Design review of a minibinder against a bacterial metallopeptidase family protein

A phenylalanine at the end of a helix marks this site on the target, a bacterial metallopeptidase family protein. It borders a hydrophobic patch rimmed with charged side chains.

Target sequence: MNRQDFIALVERSWAAIPGEFLERVDNLSLQVEDWADVETLAEVGFEDPRDLLGFYRGLPLDERGFDQLPGLPDVIVLYQRAIEEYARESGEGLLRVIRETLLHELAHYFGFSEEEMDHIEAHWAESGH

The starting binder had 63 residues in three helices: QFEERFKIAEKKIEFLYEKGFLSESGYEFATNFLKEARKEDEDGQERRLLFLEIYLRFKELSQ

This is the structural model for those sequences.
Amino acid sequence: MNRQDFIALVERSWAAIPGEFLERVDNLSLQVEDWADVETLAEVGFEDPRDLLGFYRGLPLDERGFDQLPGLPDVIVLYQRAIEEYARESGEGLLRVIRETLLHELAHYFGFSEEEMDHIEAHWAESGH
Amino acid sequence: QFEERFKIAEKKIEFLYEKGFLSESGYEFATNFLKEARKEDEDGQERRLLFLEIYLRFKELSQ
């Protein structure tokens, strides 16, 4: 889809986040790119840009806390083409893949361990419908 | 303060489970997540509650 239609889906997902989170966070921005660049892929140990659907860059909340003065903005990047490719190949709905990707990057922002993140993602896929 | 938010989250988990938006495994995960969150200090409780609220909202929307 075109970038503007994709951004609209991302904004729908973001707008659904409870307002209490948004009131407490003023240093987190959301961006959309086509693909992760080579430097970002290398940082996470990937070679194929299709393998990286999102990326979090910043200082997690467990290191900063909500009550500290804001530093430089944290960024969550969603990679549109990787997300679209994954949705097409997996048969999952595009909006569902966007939300799954966003939740994964938010887990980094919240400072959860890799074990906690693995647990969250495992149970996410076990929807009861 | 947080106790009310914990109770709201518990009610949401029960609602989503009854509607079939959470599997039995998803229900167990979410209830245990709240149980562990209660053991945290104030900052840790807030982080975990906010995250779980997003998690449950996205589960609801995935239907």
């Amino acid at each position: 889809m075109n970038r503007q239609d994709f951004i609209a889906l991302v904004e729908r997902s973001w707008a659904a986040i409870p307002g209490e989170f948004l009131e407490r966070v003023d240093n987190l921005s959301l961006q959309v790119e086509d693909w992760a660049d080579v430097e970002t892929l290398a940082e996470v140990g990937f070679e194929d840009p299709r393998d990286l659907l999102g990326f979090y860059r910043g200082l997690p909340l467990d290191e900063r806390g909500f009550d500290q003065l804001p530093g430089l903005p944290d960024v969550i990047v969603l990679y549109q083409r990787a997300i679209e490719e994954y949705a097409r190949e997996s048969g999952e709905g595009l909006l569902r893949v966007i939300r799954e990707t966003l939740l994964h990057e938010l887990a980094h922002y919240f400072g959860f361990s890799e074990e906690e993140m693995d647990h969250i993602e495992a149970h996410w896929a076990e929807s009861g419908h | 303060q947080f106790e009310e938010r914990f109770k709201i989250a518990e009610k949401k988990i029960e609602f989503l489970y009854e509607k079939g938006f959470l599997s039995e495994s998803g229900y167990e995960f979410a209830t245990n997540f709240l149980k562990e969150a209660r053991k945290e200090d104030e900052d840790g409780q807030e982080r975990r509650l906010l995250f779980l609220e997003i998690y449950l909202r996205f589960k609801e929307l995935s239907q």

Every structure here was computed, and every outcome was inferred from those models without measurement. Replacements were made in the binder, each variant starting from the baseline, the best design up to that point.

The first variant was I to M at position 54, where the isoleucine, in the third helix, lay against target I17, F21, L103, L106 and F110. Predicted affinity fell. No reliable pose emerged; flexible methionine may suit this hollow less well than branched isoleucine.

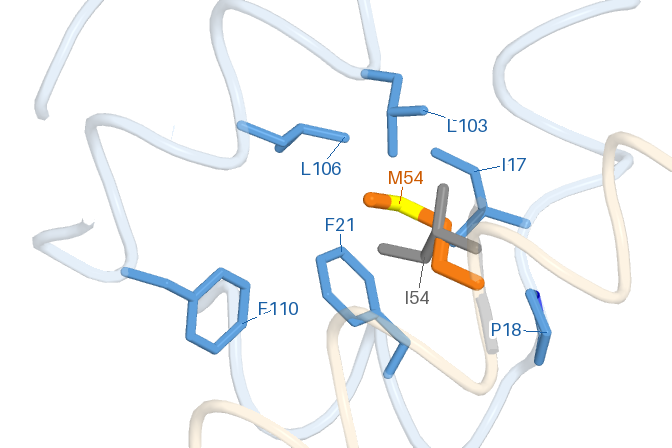
I to M at position 54 near target I17, F21 and F110, with the old side chain gray, the new one orange and target residues blue. Dashes in these pictures mark polar contacts in a single prediction; only those that persist from model to model count as bonds in the text.

L to G at position 61 replaced a leucine near the binder's end that touched target R99 and hydrogen-bonded to it through the backbone. The modelled interface deteriorated, and the binder's placement became uncertain. Glycine probably gave up packing and loosened the helix.

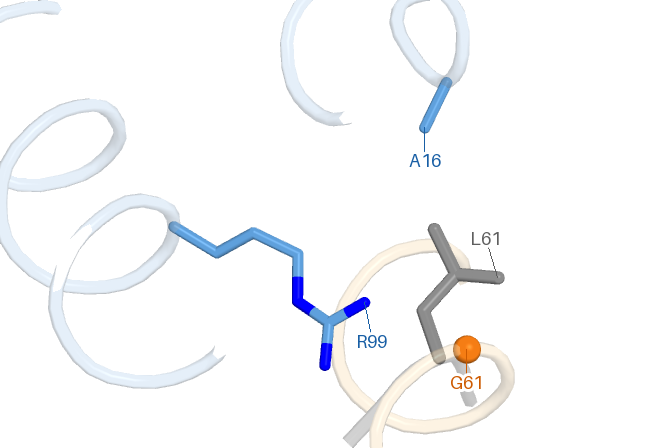
L to G at position 61, with target A16 and R99.

Next door, S to L at position 62 changed a residue whose backbone hydrogen-bonded to target H129. Predicted affinity dropped, with no dependable pose. Leucine may be poorly suited to this polar edge.

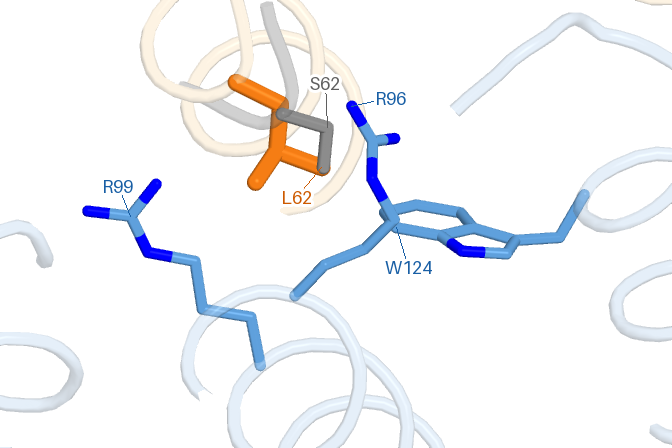
S to L at position 62, with target R96, R99 and W124.

F to L at position 58 came with K to T at position 59. The phenylalanine had contacted target I17, R99, L103 and W124, while the lysine lay against W124 and bonded to its backbone. Predicted affinity fell sharply, and the complex could not be modelled with confidence. Lost aromatic packing is a plausible cause, but neither replacement was tested alone.

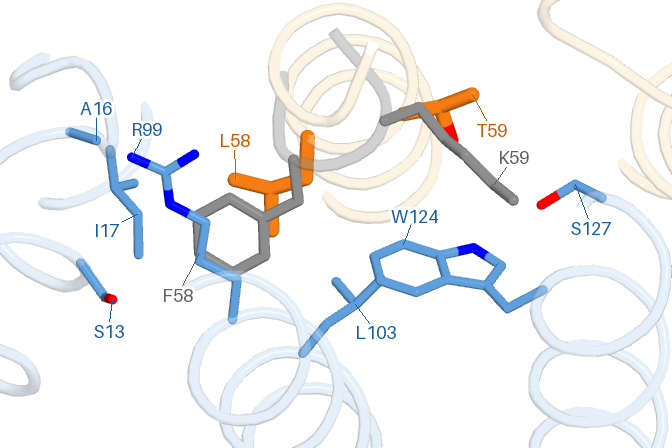
F to L at position 58 and K to T at position 59, with target I17, L103 and W124.

Early in the third helix, R to Y at position 47 removed an arginine that touched target L61 and D62 and hydrogen-bonded to the F110 backbone. The modelled interface deteriorated. The pose was uncertain, though tyrosine presumably could not reproduce arginine's bonding geometry.

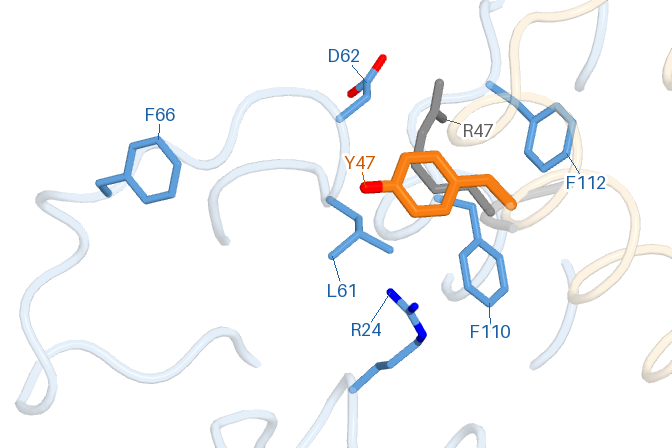
R to Y at position 47, with target L61, D62 and F110.

In the second helix, E to R at position 36 replaced a glutamate with no consistent target contact. Predicted affinity rose, and this variant became the baseline. The arginine lay against target H119 and hydrogen-bonded to it, probably helped by its longer reach. Elsewhere, binder F33 and R48 gained packing against target E116 and binder Y55 bonded to target H123, while some contacts with target W124 and E126 disappeared.

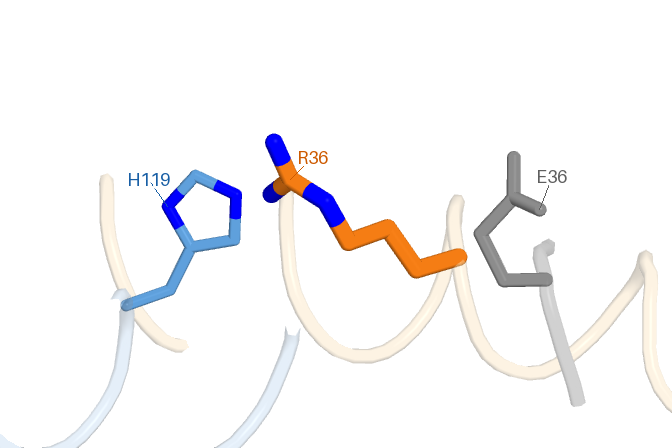
E to R at position 36, with target H119.

L to M at position 50 altered a third-helix leucine resting on target E20 and F110. Predicted affinity declined. Methionine reached target F21, R24 and F110, so the contacts offer no clear explanation.

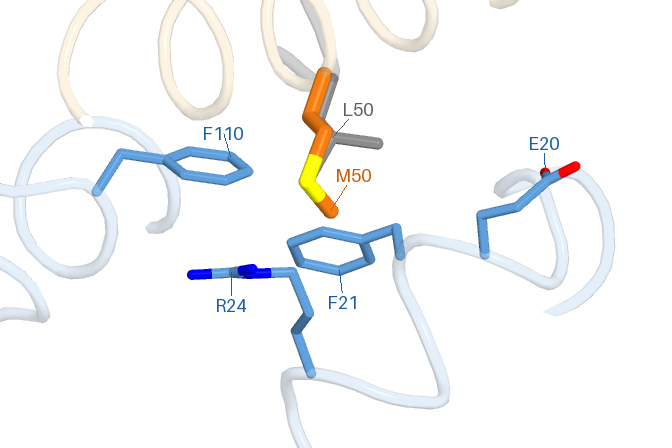
L to M at position 50, with target E20, F21, R24 and F110.

R to S at position 48 shortened a side chain that lay along target F112 and E116 and formed a salt bridge with the latter. The modelled interface deteriorated badly. Serine only grazed F112, and binder R36 lost its packing against target H119. The missing charge pair and cover over F112 probably both mattered.

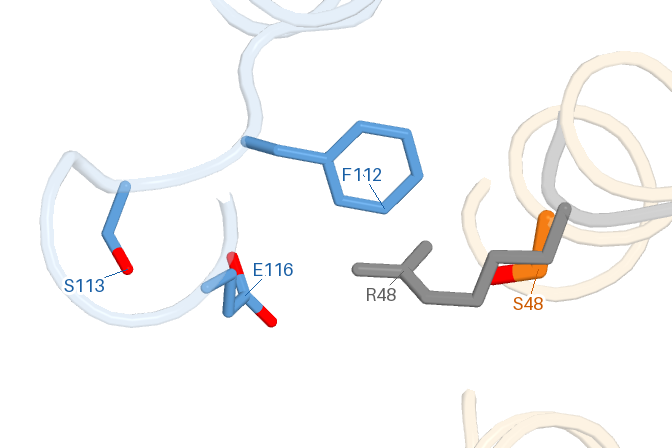
R to S at position 48, with target F112, S113 and E116.

F to H at position 33 was paired with F to M at position 51. The first ring had touched target F112 and E116; the second sat among target L103, A107, F110, F112, I120 and W124. A large fall in predicted affinity followed, without a trustworthy pose. Weaker hydrophobic packing seems likely, though the two effects cannot be separated.

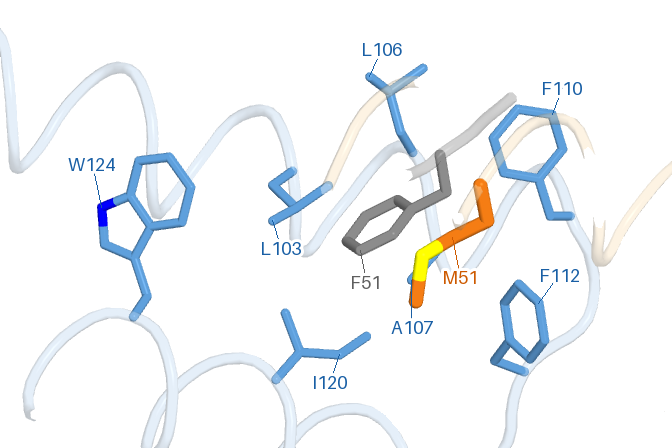
F to M at position 51, with target L103, F110, F112 and I120.

F to E at position 51 changed that same central ring alone. Predicted affinity fell steeply, and no convincing pose was found. Burying a carboxylate among nonpolar side chains would be expected to cost a great deal.

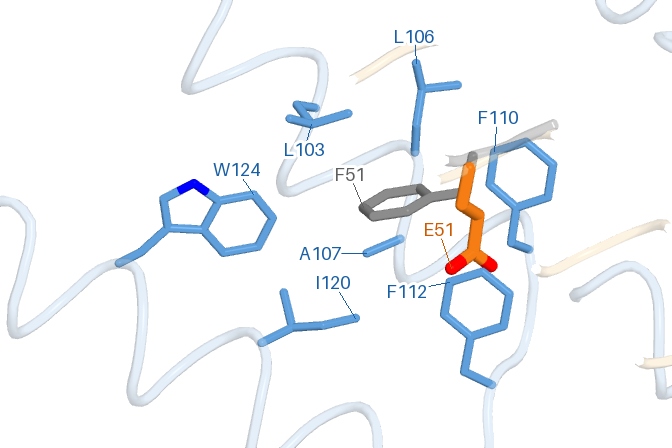
F to E at position 51, laid onto the earlier design's pose, with target L103, A107, F110 and I120.

E to M at position 53 replaced a third-helix glutamate lying close to target E20. The modelled interface improved, and the replacement was kept. Methionine merely brushed target P18, suggesting that relief of charge repulsion mattered more than new packing.

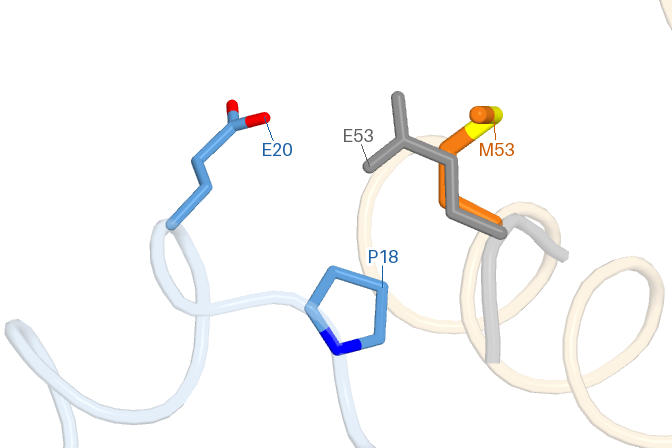
E to M at position 53, with target P18 and E20.

E to K at position 40 accompanied S to D at position 62. The loop glutamate had been near the like charge of target E116, and in this baseline the serine hydrogen-bonded to target R99. Predicted affinity rose, so both were carried forward. Lysine hardly reached E116, while aspartate formed salt bridges with target R96 and R99 despite nearby E100. Binder D43 also paired with target R24. Better charge matching at either position could explain the gain.

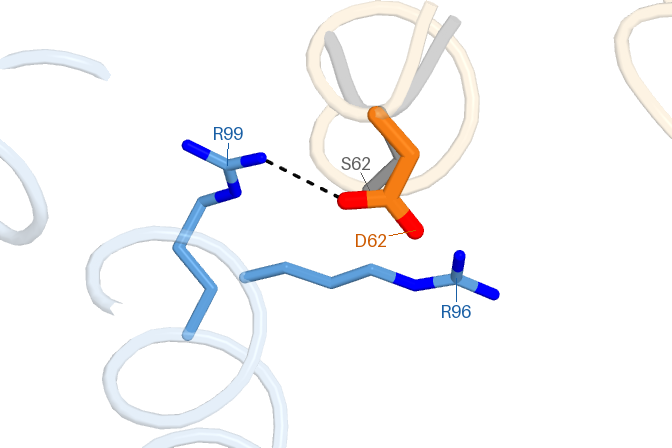
S to D at position 62, with target R96 and R99.

R to Y at position 47 recurred on this baseline, where the arginine touched target L61, D62 and F110 and bonded to the F110 and G111 backbones, close to positively charged R24. The modelled interface deteriorated severely. Tyrosine retained only packing against F110 and the binder shifted, losing contacts with target H119 and R24. The arginine's hydrogen bonds may hold the binder in register.

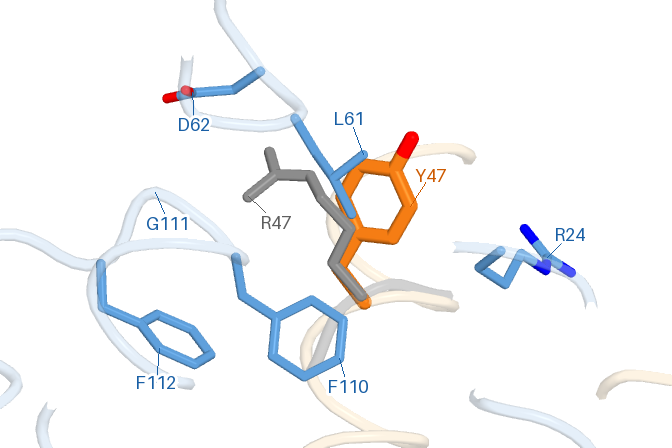
R to Y at position 47, with target R24, D62, F110 and G111.

L to Y at position 50 was combined with M to R at position 53. The leucine had by now settled against target F21, E23, R24 and F110, and the methionine against F21. Predicted affinity went down. Arginine formed a salt bridge with target E20 and tyrosine met E20, R24 and F110, but neither touched F21. That lost packing may have outweighed the new charge pair.

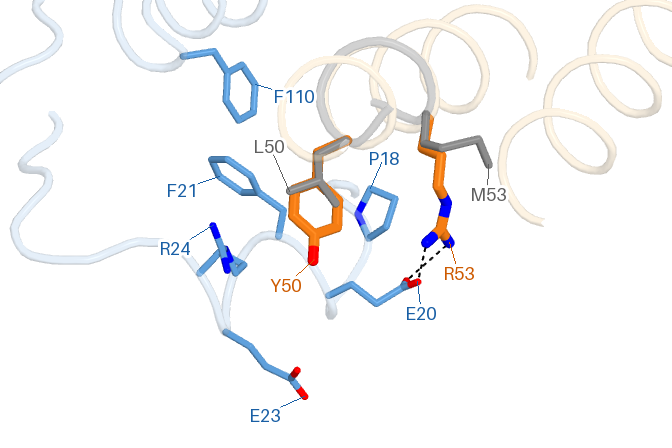
L to Y at position 50 and M to R at position 53, with target E20, F21 and R24.

I to V at position 54 trimmed one carbon from a side chain contacting target I17, F21, L103 and F110. Predicted affinity fell a long way. Valine kept the other partners but missed F110, and binder R47 came away from target L61 and D62. Together with the methionine result, this suggests a close fit to isoleucine's length and shape.

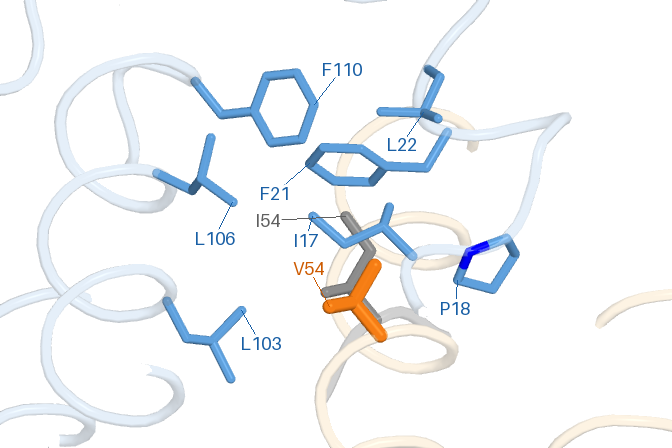
I to V at position 54, with target I17, F21, L103 and F110.

F to I at position 29 exchanged a second-helix ring lying on target I120 and H123. The modelled interface deteriorated. Isoleucine reached only H123, and binder Y55 lost its contacts with that histidine, so the ring may also support its neighbour.

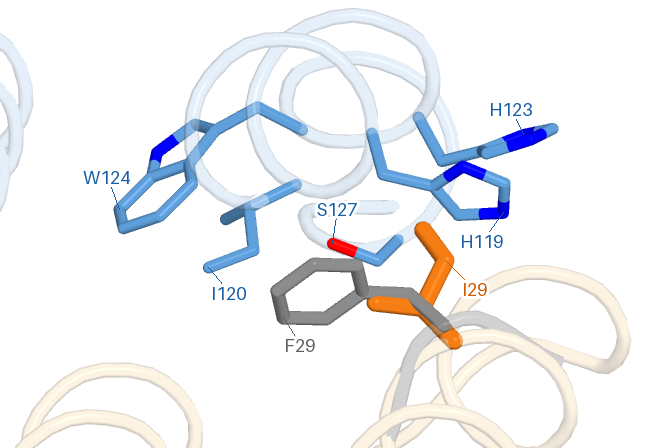
F to I at position 29, with target I120 and H123.

S to I at position 25 enlarged a second-helix residue that skimmed target H123 and E126. Predicted affinity was essentially unchanged, and the baseline stood. Isoleucine rested against E126, a peripheral contact that apparently added little.

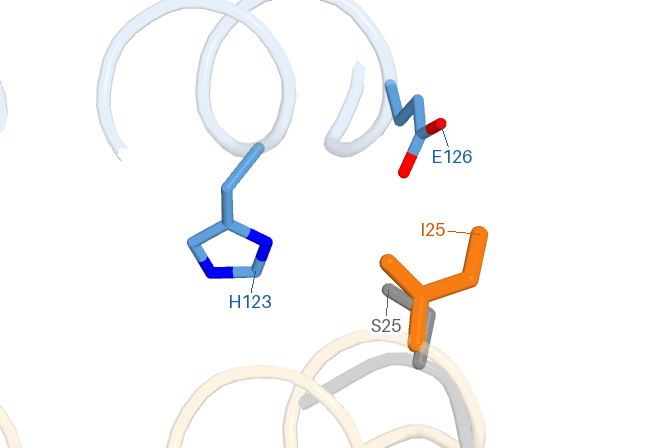
S to I at position 25, with target H123 and E126.

The best design overall carried E to R at position 36, E to K at position 40, E to M at position 53 and S to D at position 62. Its interface was confidently modelled, and its predicted affinity stood far above that of the start.

Final sequence: QFEERFKIAEKKIEFLYEKGFLSESGYEFATNFLKRARKKDEDGQERRLLFLMIYLRFKELDQ

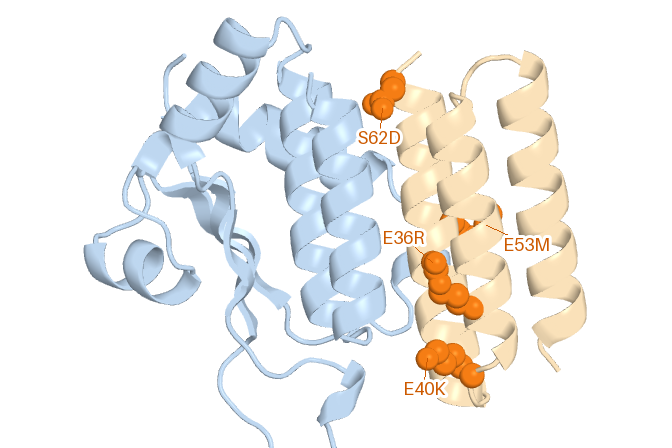
The final complex, with the target pale blue, the binder pale orange and side chains that differ from the start as orange spheres.

The predictions favor a binder that fits closely over target I17, F21, L103, F110, F112 and I120. That means phenylalanine at binder positions 29 and 51, isoleucine at 54 and leucine at 50, with another leucine at 61 against target R99. Rings at 33 and 58 probably contribute, although they were only changed in pairs. Around this core, the models favor arginine at 47 for the target backbone at F110 and G111, at 48 for target E116 and at 36 for target H119. They also prefer uncharged methionine at 53 and, as a pair, lysine at 40 with aspartate at 62, the latter facing target R96 and R99. They argue against charging or shrinking the core, giving up the arginines at 47 and 48, or trading packing on target F21 for a salt bridge.